Student: The target is the Gcp-like domain-containing protein from unclassified Bdellovibrionales.

Target sequence: MTWLYTDTTNHVVLGILSEKFEWIEYIEIFNQKSTADLHFLINEILQKHKLNFTKLDGYLFAAGPGSYTGMRVSEGIAQVLEWQNINVYSFYHYEIPKIIGDSSGVWFSEAFKGEYFLFNCETDEIELVSKEIFVKRINDLEINAFTHFKNDYTDSLIKFPSKVILTGEKVKSTPQKIFSHIVSRKKRVEPLYYRSEDKEFIPAKK

Starting binder: MTLEEIKEKVKKLTPEEREEVKKEASETFEKIYGKYAGSDKPYEDYTPEEKKELEEANMFEIALIDEENDQ

Folding the sequences together gives this model.
Amino acid sequence: MTWLYTDTTNHVVLGILSEKFEWIEYIEIFNQKSTADLHFLINEILQKHKLNFTKLDGYLFAAGPGSYTGMRVSEGIAQVLEWQNINVYSFYHYEIPKIIGDSSGVWFSEAFKGEYFLFNCETDEIELVSKEIFVKRINDLEINAFTHFKNDYTDSLIKFPSKVILTGEKVKSTPQKIFSHIVSRKKRVEPLYYRSEDKEFIPAKK
Amino acid sequence: MTLEEIKEKVKKLTPEEREEVKKEASETFEKIYGKYAGSDKPYEDYTPEEKKELEEANMFEIALIDEENDQ
Repeated sequence: MTWLYTDTTNHVVLGILSEKFEWIEYIEIFNQKSTADLHFLINEILQKHKLNFTKLDGYLFAAGPGSYTGMRVSEGIAQVLEWQNINVYSFYHYEIPKIIGDSSGVWFSEAFKGEYFLFNCETDEIELVSKEIFVKRINDLEINAFTHFKNDYTDSLIKFPSKVILTGEKVKSTPQKIFSHIVSRKKRVEPLYYRSEDKEFIPAKK
Repeated sequence: MTLEEIKEKVKKLTPEEREEVKKEASETFEKIYGKYAGSDKPYEDYTPEEKKELEEANMFEIALIDEENDQ
């Protein structure tokens, strides 16, 4: 049996995984997204492989951190599939370093409105930081730095961007290790979107 | 409508009616998500009516995918 995979946190990633979690197909689509596009794209990939939702072992999706509108579409599909008793599991991008054997790294991404998301793989602490703090923190780092997708803007801020490990490439290259972990633990998480706690804070003084 | 009601309705639709349902679902997604495409409004802040419309549209799309791909 097979699994449908989606990641709509930034652009659209679609895939079909075998029962052994090997890619039968893996596609990245960099189009202007709408919610109608995801259902259409899912129908196309399922039809190509002579599948429908009842023939799948289940649905796997990235729950963030990322774009709210994209992730809400995936979550909406997931909730309906759960009502049909289809297995649905999800994960956060920043969980990947531990799964692949690096429990000490820092996972980062550019968040909305000039903030930077940092996840400490050792402590499980999440921070949203300014550009200045991000630059200092990442460039002083003596352990591995991770991000999910290549981003030319954050690369321009980082002293050695080629040393940043792409967790999105790990999903593509080592799917069995990642998805066997997710499925065996029956991971299902709430969507995590970027939201600045500082939206209501406007420093007035100086 | 419930998911069970939607599944039964989808099975009875003609091909032309199925295309109209897909169009209505797409219009619902464009209406609700397109309205907020430039904002960071979380799902919990959508109105109960918007949430219900989105859930039904998803149920129709998924039921149609299953029916159309069930050879």

Every structure and binding verdict here comes from computation, not experiment.

The first variant of the binder is Lys7Tyr + Glu53Gln. Lys7, in helix 1, rests against target Gln84, while Glu53, in helix 3, has no lasting target contact. What happens?

Tutor: The modelled interface improves, and this becomes the working design. Tyr7 keeps the packing and adds a hydrogen bond to Gln84, although binder Asp45 loses its salt bridge to target Arg195. The new bond may help, but neither mutation can be credited separately.

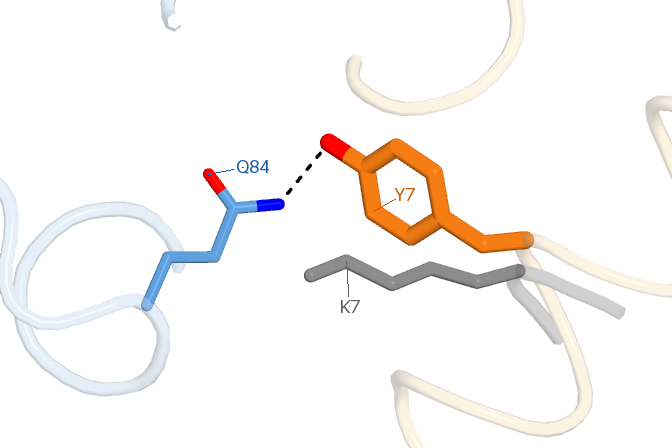
Lys7Tyr beside target Gln84, with the old side chain gray, the new one orange and the target blue. The close-ups each come from a single predicted structure, whose polar contacts are dashed; only those that persist from model to model count as bonds in the text.

Student: What about Asp66Phe? This helix 3 aspartate lies against target Asn52 and Phe53, hydrogen-bonding to Phe53's backbone and, through its own backbone, to Asn52.

Tutor: That is expected to be a much weaker binder. Phe66 reaches target Phe53, Ile77, Val80 and Leu81, but both hydrogen bonds vanish and the binder shifts. The ring probably seeks the hydrophobic patch at the expense of a polar anchor.

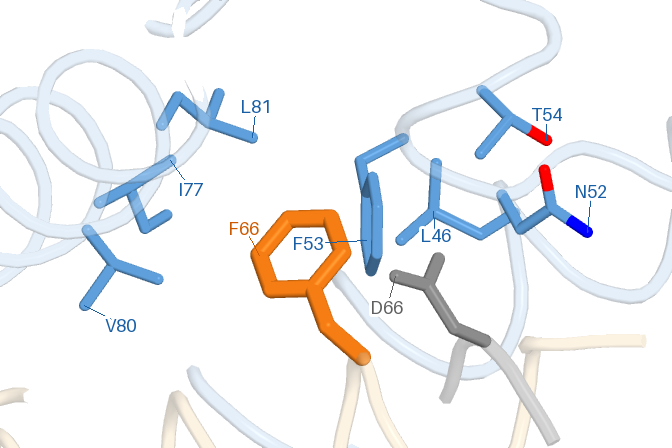
Asp66Phe among target Asn52, Phe53, Ile77, Val80 and Leu81.

Student: Ile62, also in helix 3, nestles against target Phe53, Ile77, Val80 and Leu81. How does Ile62Val fare?

Tutor: It is about level by the score, so isoleucine stays. Valine retains only Phe53 and Val80, yet a slightly smaller hydrophobic side chain apparently suffices.

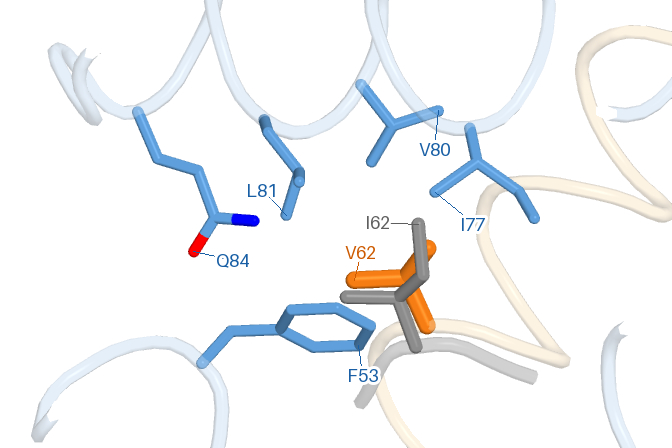
Ile62Val facing target Phe53, Ile77, Val80 and Leu81.

Student: And Leu3Asn, where the helix 1 leucine leans on target Val80 and Gln84?

Tutor: The modelled interface deteriorates sharply. Asn3 finds no consistent partner, likely because a polar amide is a poor substitute for leucine on this partly nonpolar surface.

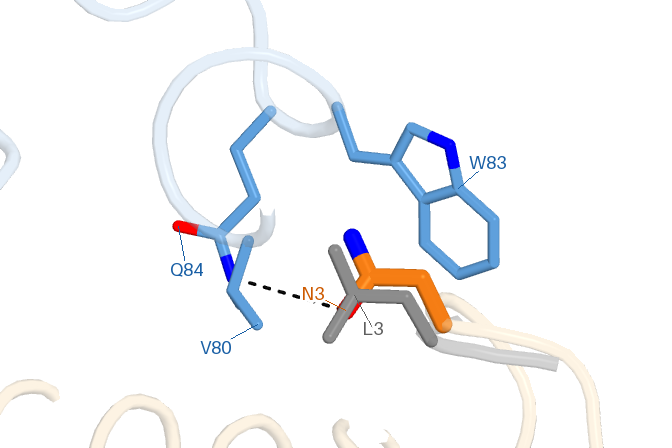
Leu3Asn near target Val80, Trp83 and Gln84.

Student: In the binder's loop, Glu44 forms a salt bridge with target Arg195. What does Glu44Ser do?

Tutor: This variant is superior by the score and becomes the working design. Ser44 only grazes target Asp198, but hydrogen bonds appear elsewhere: from the backbones of binder Gly34 and Lys35 to target Thr35 and Thr69, respectively, and from binder Tyr36 to the backbone of target Thr8. Perhaps the smaller residue lets the loop settle differently.

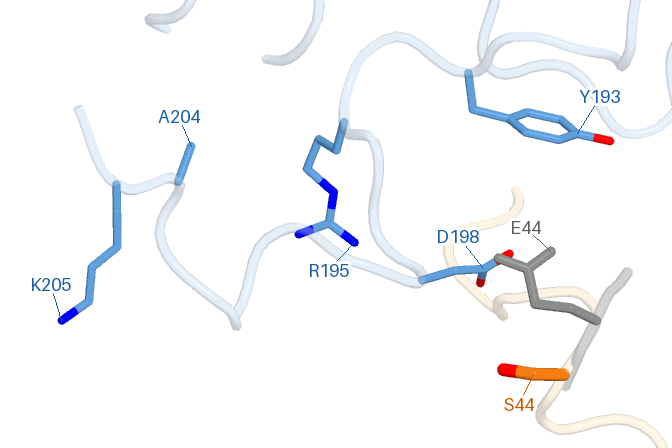
Glu44Ser with target Tyr193, Arg195 and Asp198.

Student: Glu55 in helix 3 lies against target Trp83. What if Glu55Lys reverses its charge?

Tutor: A far weaker binder is expected. Lys55 still meets Trp83, but binder Lys35 and Tyr36 lose their new hydrogen bonds. The local contact doesn't explain the result.

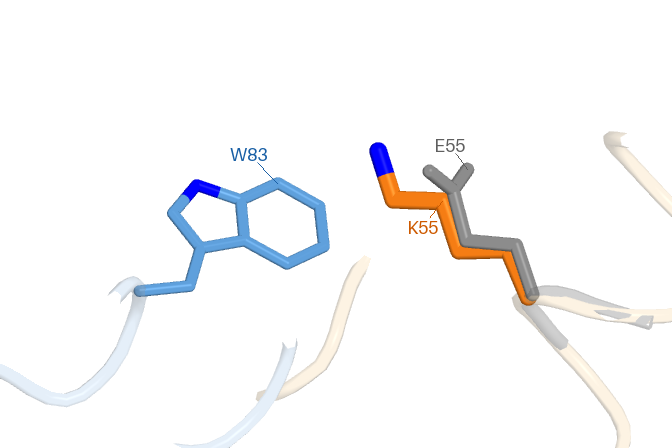
Glu55Lys next to target Trp83.

Student: How about Asp66Asn, at the aspartate bonded to target Asn52 and Phe53?

Tutor: It is expected to be a stronger binder, and Asn66 joins the working design. The amide preserves the aspartate's contacts. In the loop, binder Asp40 and Pro42 gain packing with target Phe112 and Tyr193, and binder Tyr43 hydrogen-bonds to target Arg72, though the bonds from binder Gly34 and Lys35 go. Keeping the polar shape without the charge plausibly suits the edge of a hydrophobic patch.

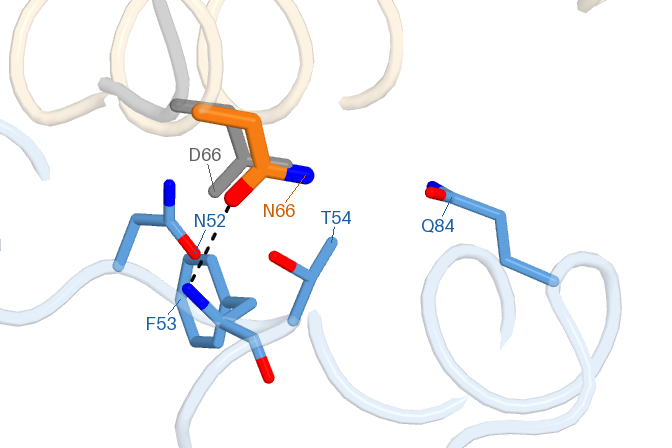
Asp66Asn alongside target Asn52, Phe53 and Thr54.

Student: Ile65 in helix 3 sits against target Asn43 and Phe53. What comes of Ile65Arg?

Tutor: It is far inferior by the score. The binder cannot be placed reliably, so new contacts are unknown. A long, charged side chain probably fits badly beside Phe53.

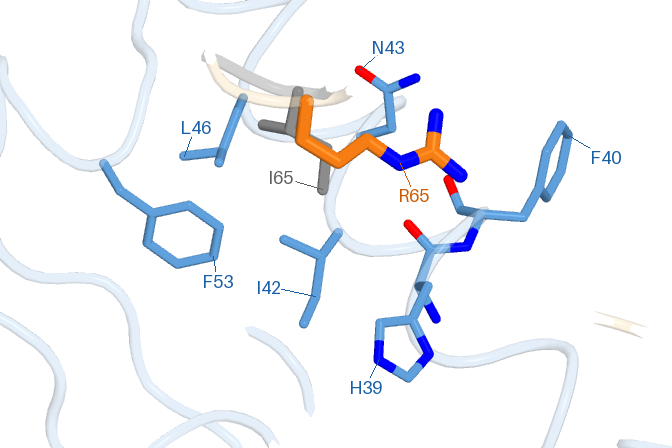
Ile65Arg laid onto the earlier design's pose, near target Asn43, Leu46 and Phe53.

Student: Consider Met59Arg + Ile62Thr in helix 3. Met59 touches target Val80, and Ile62 covers the patch around Phe53 and Val80.

Tutor: The modelled interface deteriorates severely, leaving no trustworthy binding arrangement. Putting charge and polarity against a hydrophobic surface is the likely cause, though each mutation's share is unknown.

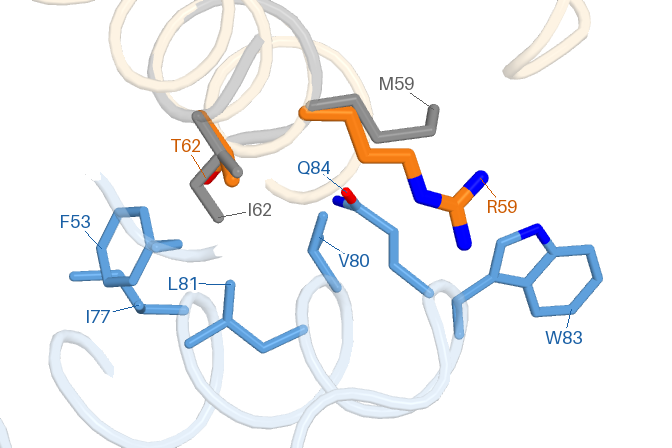
Met59Arg + Ile62Thr overlaid on the earlier design's pose, with target Phe53, Ile77, Val80 and Trp83.

Student: What about Asn58Glu + Glu68Arg, in the same helix? Asn58 hydrogen-bonds to target His39 and contacts Gly76, while Glu68 just brushes target Asn43.

Tutor: This pair is inferior by the score. Glu58 keeps the bond and adds packing with target His39, Ile77 and Val80. Arg68 engages target Asn43, Gln47 and the Leu51 backbone, but binder Asn69 loses those same contacts. The arginine may simply displace its neighbor, and the glutamate's charge may be costly near nonpolar residues.

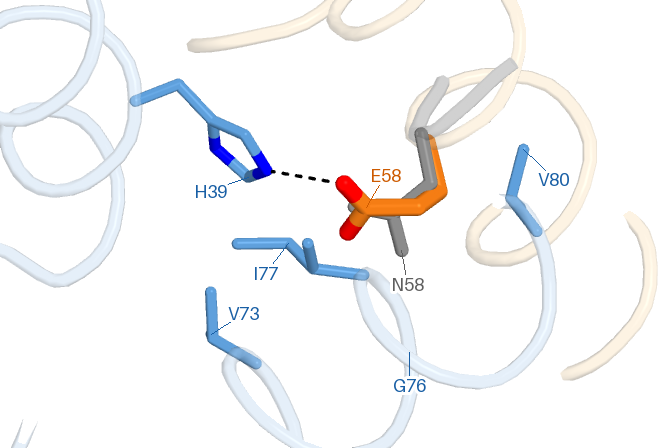
Asn58Glu amid target His39, Gly76, Ile77 and Val80.

Student: Phe29 in helix 2 presses on target Ala36 and His39. How does Phe29Thr do?

Tutor: It is expected to be a much weaker binder. Thr29 makes no stable contact, and binder Pro42 and Tyr43 lose interactions with target Tyr193 and Arg72. Threonine seems too short to replace the ring.

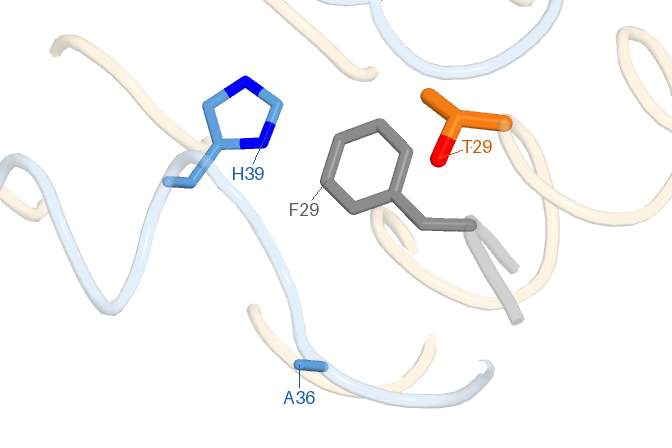
Phe29Thr opposite target Ala36 and His39.

Student: And Ser39Thr? That loop serine only skims target Tyr68 and Phe112.

Tutor: The modelled interface is essentially unchanged, and serine stays. Threonine makes the same glancing contacts, so its extra methyl group presumably matters little.

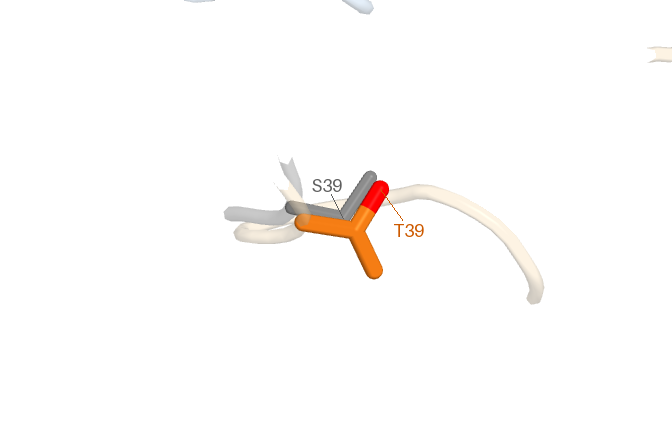
Ser39Thr, with no target residue close enough to draw.

Student: What if Ser39 changes as part of Tyr33Gln + Ser39Leu? Tyr33, in helix 2, fits against target Thr35, Arg72 and Val73.

Tutor: By the score, that is greatly inferior. Gln33 hydrogen-bonds to Thr35 but loses the ring's packing, while Leu39 reaches target Phe112. Lost aromatic coverage is a plausible cause, although neither mutation is isolated.

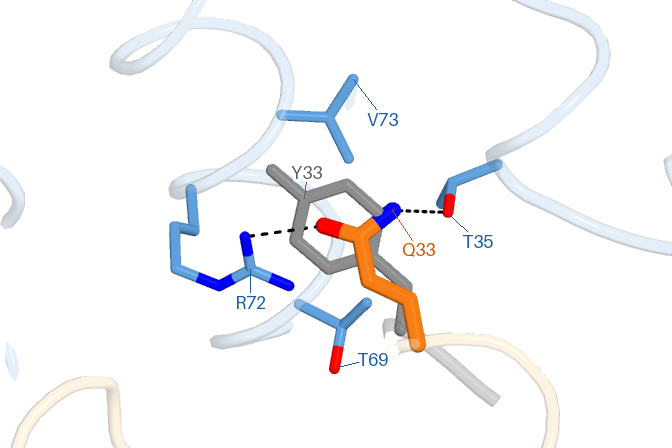
Tyr33Gln with target Thr35, Thr69, Arg72 and Val73.

Student: Glu30, also in helix 2, makes only faint contact with target Ala36. What follows from Glu30Tyr?

Tutor: The modelled interface deteriorates greatly. Tyr30 has no regular partner, and binder Pro42 and Tyr43 lose interactions with target Tyr193 and Arg72. The effect may be indirect, and the contacts don't show how it arises.

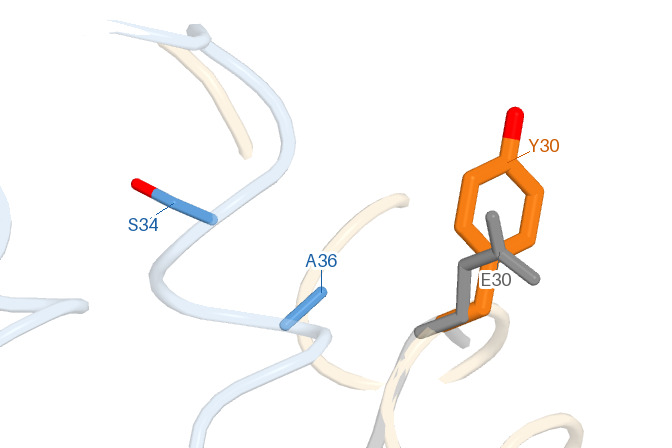
Glu30Tyr near target Ser34 and Ala36.

Student: How does Asn58Val + Glu61Pro turn out? Both original helix 3 residues meet target His39, Asn58 by a hydrogen bond and Glu61 by packing.

Tutor: It is expected to be a far weaker binder, and no dependable pose emerges. Valine's side chain cannot hydrogen-bond, and proline tends to break helices, so either or both could be responsible.

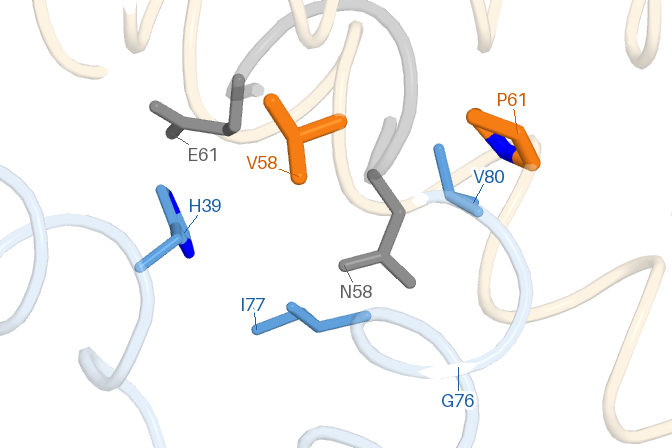
Asn58Val + Glu61Pro with target His39, Gly76, Ile77 and Val80.

Student: What of Lys22Arg + Tyr43Val? Lys22, in helix 2, scarcely reaches target Asn43. The loop's Tyr43 both packs against and hydrogen-bonds to target Arg72, and its backbone bonds to target Tyr193.

Tutor: The variant is markedly inferior by the score. Arg22 remains peripheral, and Val43 merely grazes target Tyr68 and Arg72. Losing tyrosine's ring and hydroxyl is the likelier explanation, but the pairing leaves that unproven.

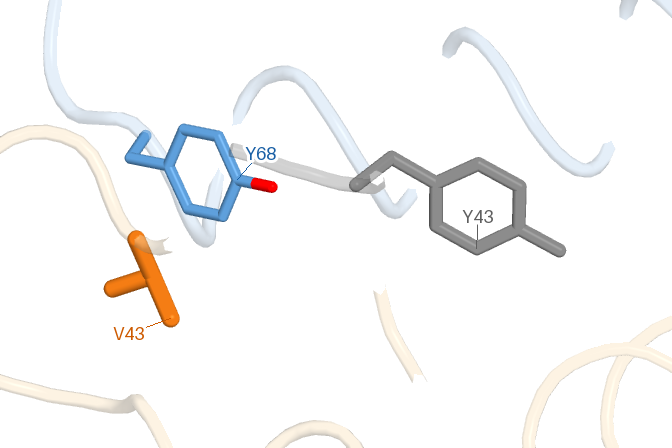
Tyr43Val near target Tyr68, with the old binder laid onto the new pose.

Student: And Met59Leu, at the helix 3 methionine touching target Val80?

Tutor: It is expected to bind about equally well, so methionine stays. Leu59 contacts target Val80 and Trp83, while binder Asn66 loses its packing with target Phe53. Either nonpolar side chain seems to serve.

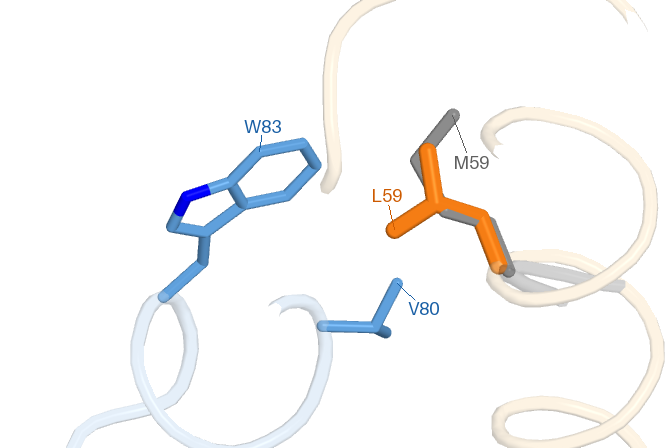
Met59Leu beside target Val80 and Trp83.

Student: Which design is best overall?

Tutor: The one carrying Lys7Tyr + Glu44Ser + Glu53Gln + Asp66Asn. It is far superior to the start by the score, and its interface is predicted with confidence.

Its sequence: MTLEEIYEKVKKLTPEEREEVKKEASETFEKIYGKYAGSDKPYSDYTPEEKKQLEEANMFEIALINEENDQ

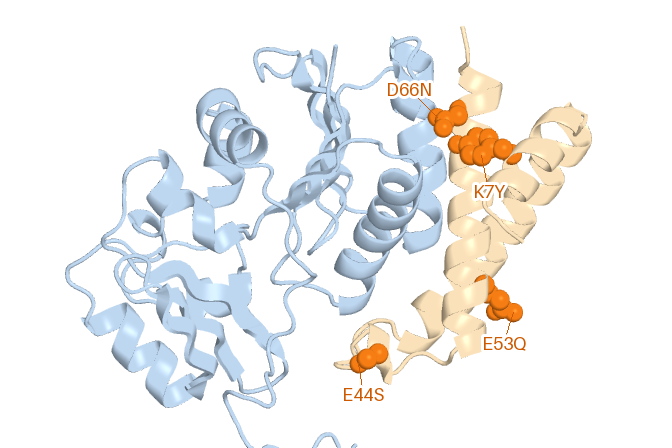
The whole final complex, with the target pale blue, the binder pale orange and side chains that differ from the start as orange spheres.

Student: What does this target want from a binder?

Tutor: The predictions favor nonpolar side chains at binder positions 59, 62 and 65, covering target Phe53, Ile77, Val80 and Leu81. Leucine at 59 and valine at 62 are each tolerated. Around that patch they favor neutral hydrogen-bonding residues: Asn66 at target Asn52 and Phe53 and, less directly supported, Asn58 at target His39 and Asn69 at target Asn43.

They also favor binder aromatics, with Phe29 against target His39, and Tyr33 and Tyr43 around target Arg72, although the tyrosine evidence comes from paired mutations. Binder Leu3 and Tyr7 cover target Gln84, and serine suits loop position 44 better than glutamate.

The predictions argue against charge on the hydrophobic face, a bulky ring at 66, trimming those aromatics, and probably proline in helix 3. Lysine at 55 and tyrosine at 30 are also best avoided, which shows that a position with little target contact is not necessarily free to change.